The target is a STAS/SEC14 domain-containing protein from Gammaproteobacteria.

Target sequence: MFRVEKQGENHLYIELDGQMDSEQMEVALNEFILLAQGIEKGTMLYEIASFHFPSFSAIGIKLSKLPTLFSLIGKFRKAAVLTDETWLQKVSEIEGLLIPGLDIEAFPLDEKAAAEAWLAAE

Starting nanobody, numbered sequentially along the chain: QLQLVESGGGLVQAGGSLRLSCTASGSTYRMGWFRQGPGKEREFVAYIRPSKGTIYYADSVKGRFTISRDNAKNTLYLQMNSLKSEDTAVYYCAAHSPLDLNKKVWGKGTRVTVSS

Co-folded model of the target and the binder:
Amino acid sequence: MFRVEKQGENHLYIELDGQMDSEQMEVALNEFILLAQGIEKGTMLYEIASFHFPSFSAIGIKLSKLPTLFSLIGKFRKAAVLTDETWLQKVSEIEGLLIPGLDIEAFPLDEKAAAEAWLAAE
Amino acid sequence: QLQLVESGGGLVQAGGSLRLSCTASGSTYRMGWFRQGPGKEREFVAYIRPSKGTIYYADSVKGRFTISRDNAKNTLYLQMNSLKSEDTAVYYCAAHSPLDLNKKVWGKGTRVTVSS
């Protein structure tokens, strides 16, 4: 299950729980794109409570979405990834190093308060 | 194996100050402080992130508490000013493993009592 919620004017809360195939991932991405419109210097909190290893290796990202995805990166300054999945923690560290202007940090599921405090810090 | 040793707790009057120390025996990633008051769950107080030196606080202590780290001594400090009775708790030092954020090490805790 995927859920995205706008909290305040410049914060998105994203919840990922359970399994998701490539079509569900495309719907989720389109919903995220819609809610991110109008956000400037925003923050995101990704809560990934359970995530089954999907067939992400399947070709599912259309080239037509790449310009939109790049424009979304510029809307956000911080993203917190709240998860116990070690592979997601490592991926978050690598992407944070590669995306200028966006600071990404991973937190264990039991540290939501710390993640929120980090997002609020300048 | 990583060990954390806290010190500096004690009894202090409201409005007073205390400084807590925590020495780590090995390499750490994020280090910080948590606390558990009477009848409450353990709560986040403050963290320091090593790569960028970013410091962040729980709202309840912001402006009153200051976290700092001496990397040469591998020691974390928490300066607590303007103490309130609500700050009464056992304060725990915590550190994340550099290789696995899910492997958090805890100290044994140091008691802080704030009297009115």

Every structure and binding outcome here is a computed prediction, and none was measured in an experiment.

What happens with Arg30Gly? The binder's Arg30 forms a salt bridge with the target's Glu105, hydrogen-bonds to the backbone of Ala106 and rests against Phe107. The variant is predicted to bind far worse than the starting design and cannot be placed reliably on the target. Glycine has neither charge nor reach, so the edit probably removes an anchor on this target strand.

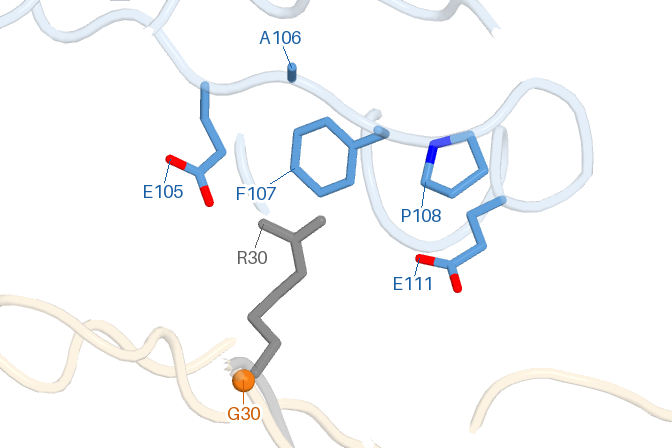
Arg30Gly laid onto the earlier pose, with the old side chain gray, the new residue orange, and target residues including Glu105, Ala106 and Phe107 blue. Here and below, any dashes link polar atoms that lie close in one sampled model; the description keeps to bonds found in a majority of the models.

Does Ile55Thr matter, when the binder's Ile55 only grazes the target's Ala121? It is predicted to be advantageous, and the variant becomes the current lead. Thr55 makes the same faint contact. A small polar residue may suit an exposed rim, but the contacts do not explain the gain.

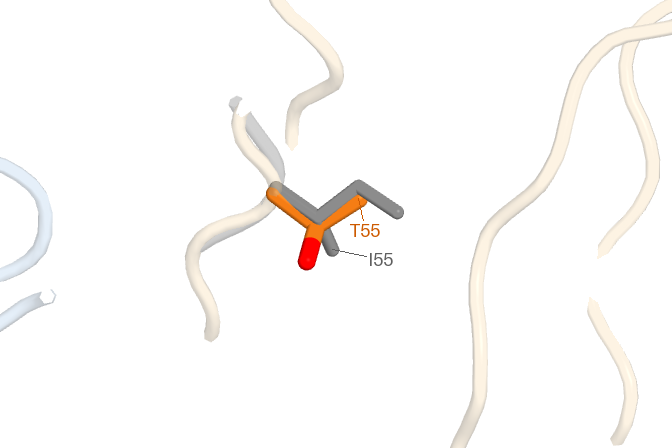
Ile55Thr, with no target residue near enough to be drawn.

How does Tyr47Pro + Asn102Ile fare? The binder's Tyr47 hydrogen-bonds to target Glu111 and lies against Ala114, while its Asn102 hydrogen-bonds to target Gln89 and the backbone of Asp84. The pair is predicted to be severely damaging and is dropped. No dependable binding arrangement emerges. Neither new side chain can form those hydrogen bonds, and proline may distort the nanobody's strand, so either edit could be responsible.

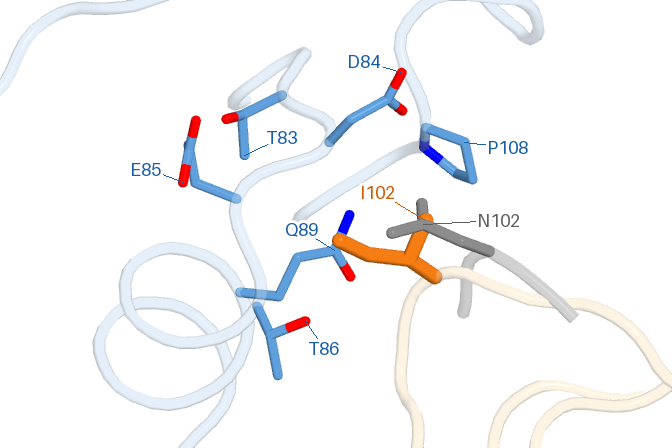
Asn102Ile beside target Asp84, Thr86 and Gln89.

What about Leu99Phe, at a binder position with no lasting hold on the target? Predicted binding is about the same, so the current lead stays. Phe99 hydrogen-bonds to target Lys90, but through its backbone, which suggests that the larger ring adds little of its own.

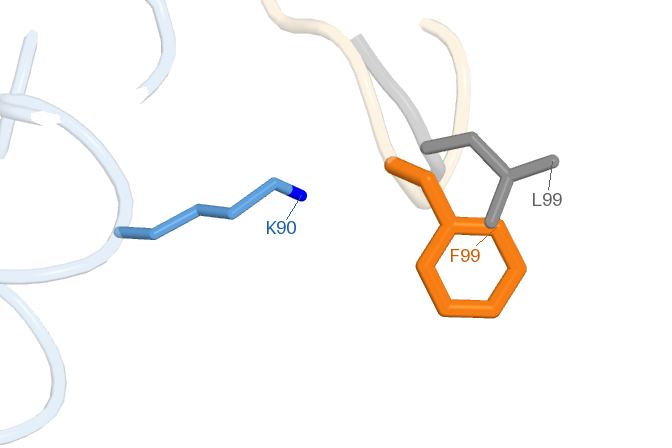
Leu99Phe near target Lys90.

What follows from His96Trp + Asn102Ser? The binder's His96 sits against target Pro108 and hydrogen-bonds to Glu111, and its Asn102 holds target Asp84 and Gln89. This variant is predicted to bind much worse and is set aside. Its position on the target is too uncertain to assign contacts. Tryptophan may crowd the space by Pro108, or serine may be too short for asparagine's bonds, and this round alone cannot separate the two.

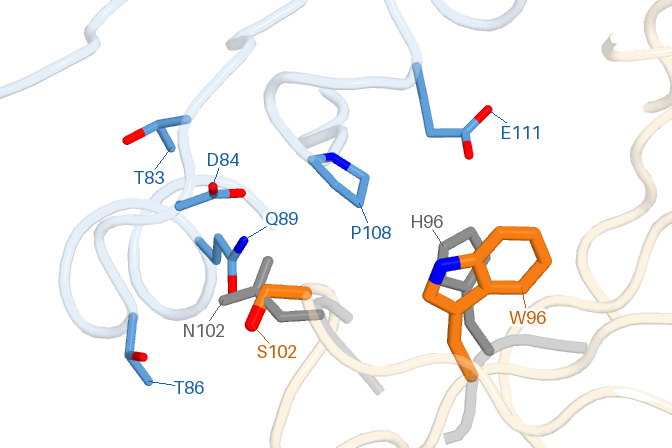
His96Trp + Asn102Ser among target Asp84, Gln89, Pro108 and Glu111.

Where does Pro50Ile + Leu99Phe take the design, given that neither old binder residue keeps a steady contact with the target? Binding is predicted to be better, and both edits enter the current lead. Ile50 stays clear of the target, and Phe99 just brushes its Lys90. Nearby, binder Lys52 gains a salt bridge to target Glu105, while binder Arg49 loses one to target Asp103. Since Leu99Phe alone changed little, replacing the proline probably matters, alone or in combination, perhaps by letting its loop settle differently.

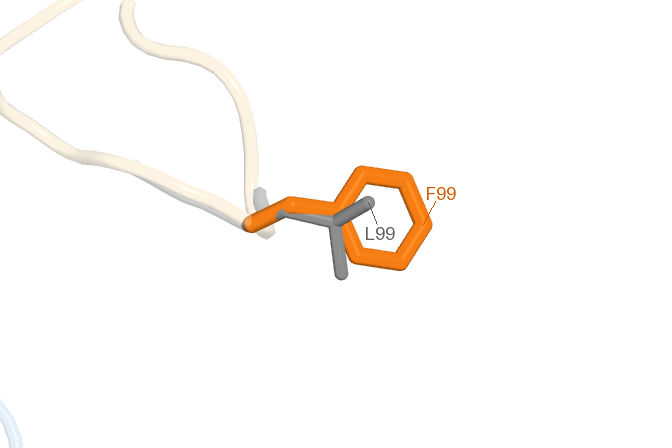
Leu99Phe, with no target residue within drawing distance.

What does Asn102Ser do by itself, at the binder position that hydrogen-bonds to target Asp84 and Gln89? The edit is predicted to be tolerated, with no clear gain, and is not kept. Ser102 still touches Asp84 but loses both bonds. Other shifts may compensate, including a new bond from the backbone of binder Leu101 to target Gln89. This points to His96Trp as the likelier cause of the earlier pair's loss, although the surrounding sequence has since changed.

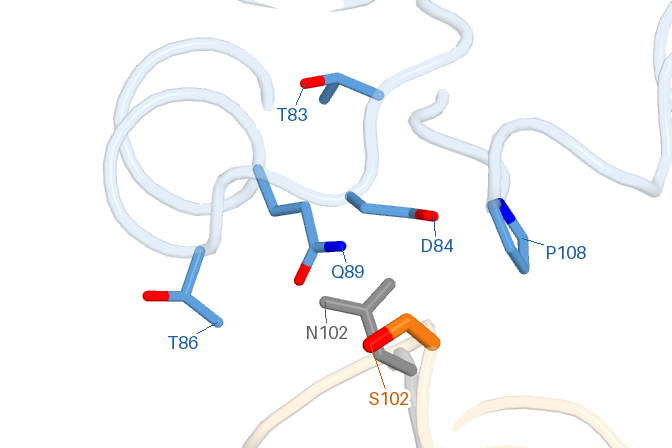
Asn102Ser with target Asp84, Thr86 and Gln89.

How does the interface take two aromatic rings, in Pro98Tyr + Leu101Trp? The binder's Pro98 has no regular partner, and its Leu101 nestles against target Gln89 and Ala106. The combination is predicted to be highly damaging and is discarded. Tyr98 finds no partner either. Trp101 extends its contacts to target Phe107 and Pro108, and binder Lys104 gains a salt bridge to target Asp110, but binder Asn102 loses its packing against Asp84 and its bond to Gln89. Added bulk or the loss of proline's stiffness may reshape the loop. Touching more of the target need not mean fitting it better.

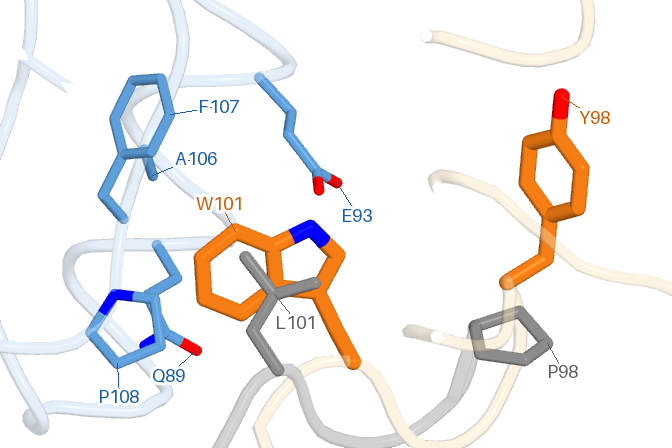
Pro98Tyr + Leu101Trp facing target Gln89, Ala106, Phe107 and Pro108.

What should we expect of Lys52Tyr + His96Trp? The binder's Lys52 forms salt bridges with target Asp103 and Glu105, and its His96 meets target Pro108 and Glu111. The variant is predicted to bind far worse, leaving the current lead in place. No convincing complex forms in the prediction. Tyrosine removes a positive charge from an acidic patch, and tryptophan at 96 again accompanies a large loss, so both may contribute.

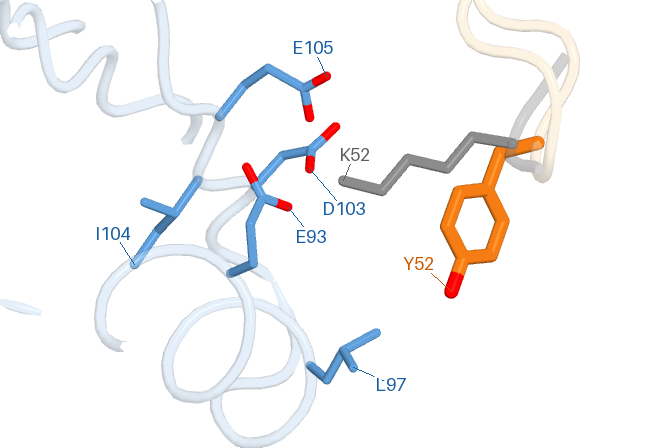
Lys52Tyr laid onto the earlier pose, near target Glu93, Asp103 and Glu105.

What if Thr55Ile restores the original residue where the binder skims target Ala121? Predicted binding hardly moves, and Thr55 is retained. Ile55 skims the same alanine, while binder Tyr29 gains contact with target Glu93. Threonine's earlier advantage does not reappear, so it may depend on the rest of the sequence.

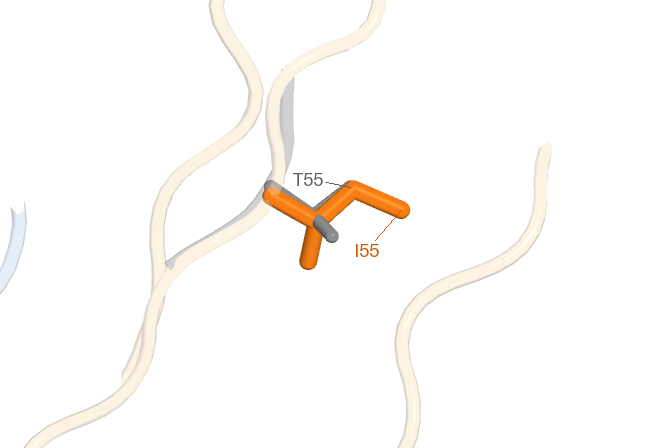
Thr55Ile, with no target residue close enough to show.

How does Arg49Lys + Asn102Met compare? The binder's Arg49 now forms salt bridges with target Glu93 and Glu105, and its Asn102 still bonds to target Asp84 and Gln89. The pair is predicted to bind worse and is left behind. Lys49 keeps only the Glu105 bridge, and Met102 lies against target Asp84 and Thr86 without hydrogen bonds. Binder Lys104 gains a bridge to target Asp110, but binder Lys52 lets go of Glu105, and binder Leu101 leaves target Ala106. Because serine at 102 shed the same hydrogen bonds harmlessly, methionine's bulk or the rearranged charges seem likelier causes.

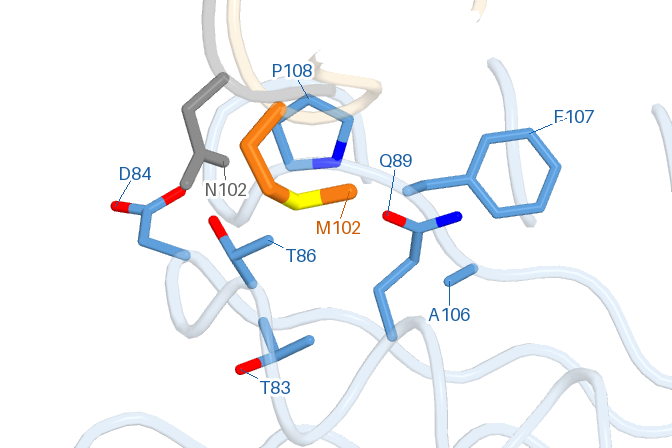
Asn102Met beside target Asp84, Thr86 and Gln89.

What comes of shifting an arginine by one position, with Tyr29Arg + Arg30Val? The binder's Tyr29 lightly touches target Glu93 and Glu105, while its Arg30 engages target Glu105, Ala106 and Phe107. The shift is predicted to be damaging and is not adopted. Arg29 forms a salt bridge with Glu93, Val30 falls out of contact, and binder Arg49 takes up Ala106 and Phe107. That partial replacement may explain why the loss is milder than with Arg30Gly.

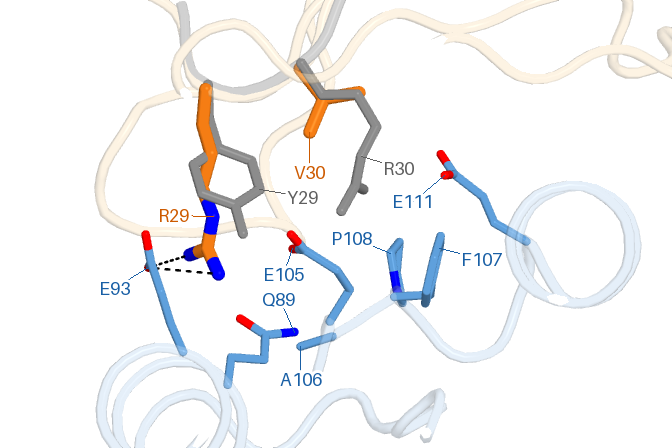
Tyr29Arg + Arg30Val with target Glu93, Glu105, Ala106 and Phe107.

And Arg49His + Ser97Pro? The binder's Arg49 bridges to target Glu93 and Glu105, whereas its Ser97 has no persistent target contact. This variant is predicted to bind better and becomes the current lead. His49 only just reaches Glu105, and Pro97 has no steady partner. Elsewhere, binder Phe99 settles against target Lys90 and makes a backbone hydrogen bond to Glu93, which binder Tyr29 also leans on, while binder Tyr56 loses target Ala114. Proline may hold its loop in a useful shape, but neither edit can take the credit alone.

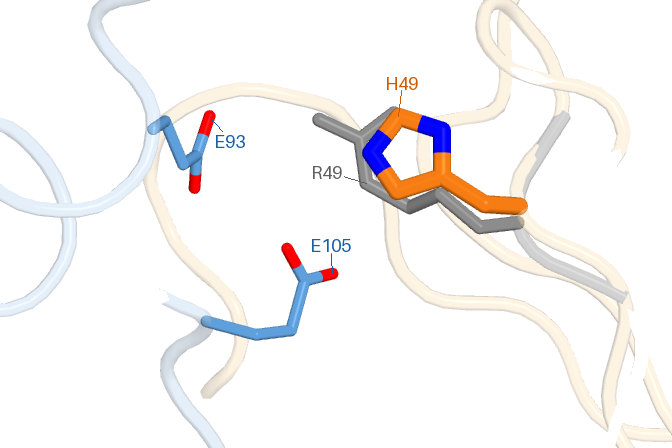
Arg49His near target Glu93 and Glu105.

What is the effect of His49Arg + Lys104Arg? The binder's His49 is at the edge of contact with target Glu105, and its Lys104 forms a salt bridge with target Glu111. Both edits together are predicted to be tolerated, with binding essentially unchanged, and neither is carried forward. Arg49 regains the Glu105 bridge, and Arg104 pairs with target Asp110 as well as Glu111. Exposed salt bridges may repay little more than the cost of displacing water and fixing long side chains in place.

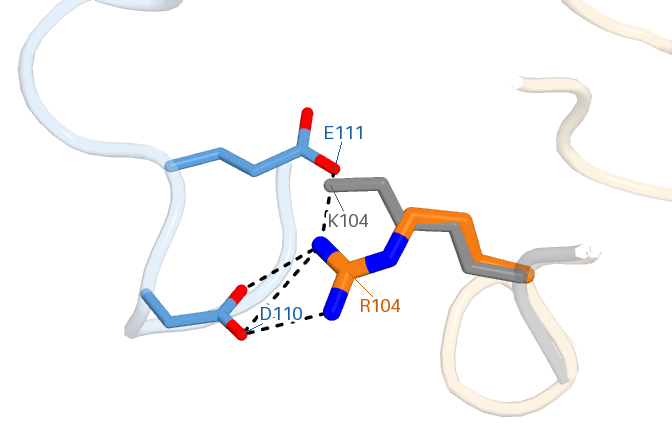
Lys104Arg with target Asp110 and Glu111.

Does Phe99Leu change anything, now that the binder's Phe99 lies against target Lys90 and Glu93 and bonds to the latter through its backbone? The variant is predicted to bind about equally well, and the current lead keeps Phe99. Leu99 preserves the Lys90 contact and the backbone bond, so the aromatic ring appears dispensable.

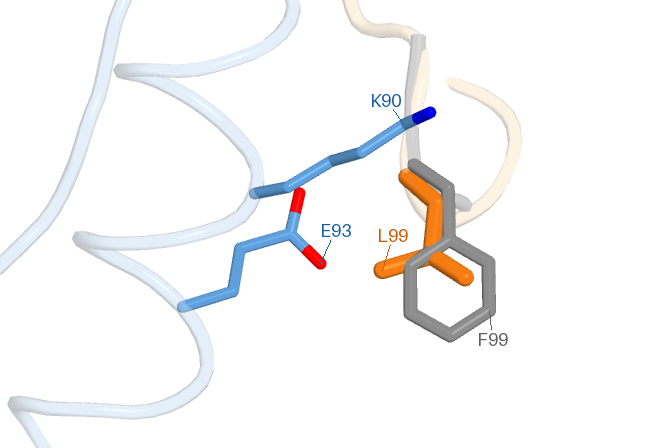
Phe99Leu beside target Lys90 and Glu93.

How does Tyr47Asp + Asn102Phe turn out? The binder's Tyr47 contacts target Glu111 and Ala114, and its Asn102 bonds to target Asp84 and Gln89. Binding is predicted to be far worse, and both edits are rejected. The variant has no trustworthy placement on the target. Aspartate may be repelled by Glu111, and phenylalanine may be too large for the space by Asp84, but their shares of the loss are unknown.

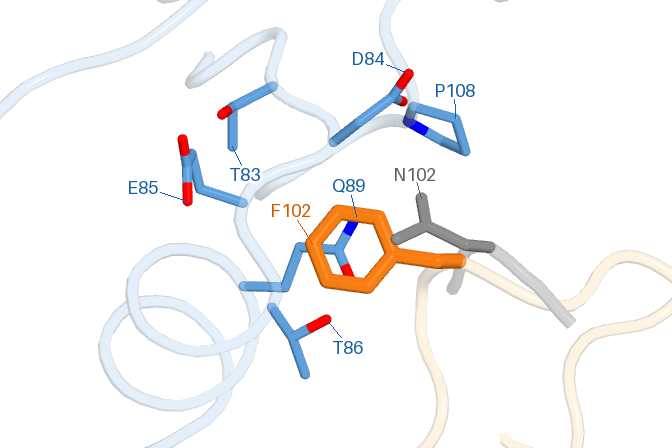
Asn102Phe laid onto the earlier pose, among target Asp84, Thr86 and Gln89.

The best design overall carries Arg49His + Pro50Ile + Ile55Thr + Ser97Pro + Leu99Phe. It is predicted to bind far better than the starting nanobody, with moderate confidence in the modelled interface.

Its sequence: QLQLVESGGGLVQAGGSLRLSCTASGSTYRMGWFRQGPGKEREFVAYIHISKGTTYYADSVKGRFTISRDNAKNTLYLQMNSLKSEDTAVYYCAAHPPFDLNKKVWGKGTRVTVSS

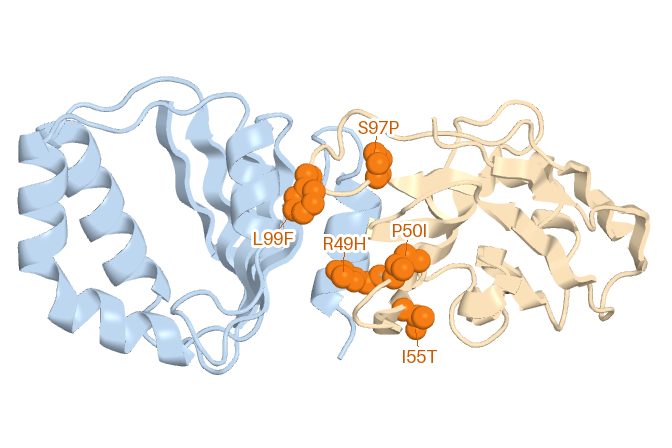
The whole final complex, with the target pale blue, the binder pale orange and the side chains that differ from the start as orange spheres.

So what does this target want from a binder? The predictions favor long, positive side chains facing its acidic residues. The binder's Arg30, the best-supported anchor, meets target Glu105 and the backbone of Ala106. Its Lys52 meets target Glu95, Asp103 and Glu105, and its Lys104 meets target Glu111. The binder's Tyr47 and His96 add hydrogen bonds to Glu111, and its Tyr29 adds one to Glu105. Aromatic binder residues Phe44, Tyr47 and Tyr56 cover the target helix from Ala113 to Trp118.

In the binder's long loop, the predictions favor moderate size: leucine at 101 against target Gln89, Ala106 and Pro108, and a small polar residue, asparagine or serine, at 102 beside target Asp84. Position 99 accepts leucine or phenylalanine. The gains come mostly from edits at the margins of the interface, including the pairs that bring isoleucine to 50 and proline to 97, while extra salt bridges do not reliably help.

The predictions argue most directly against stripping the binder of Arg30. On the evidence of paired edits, they also disfavor proline or aspartate at 47, loss of the charge at 52, and bulkier side chains at 96, 98, 101 or 102.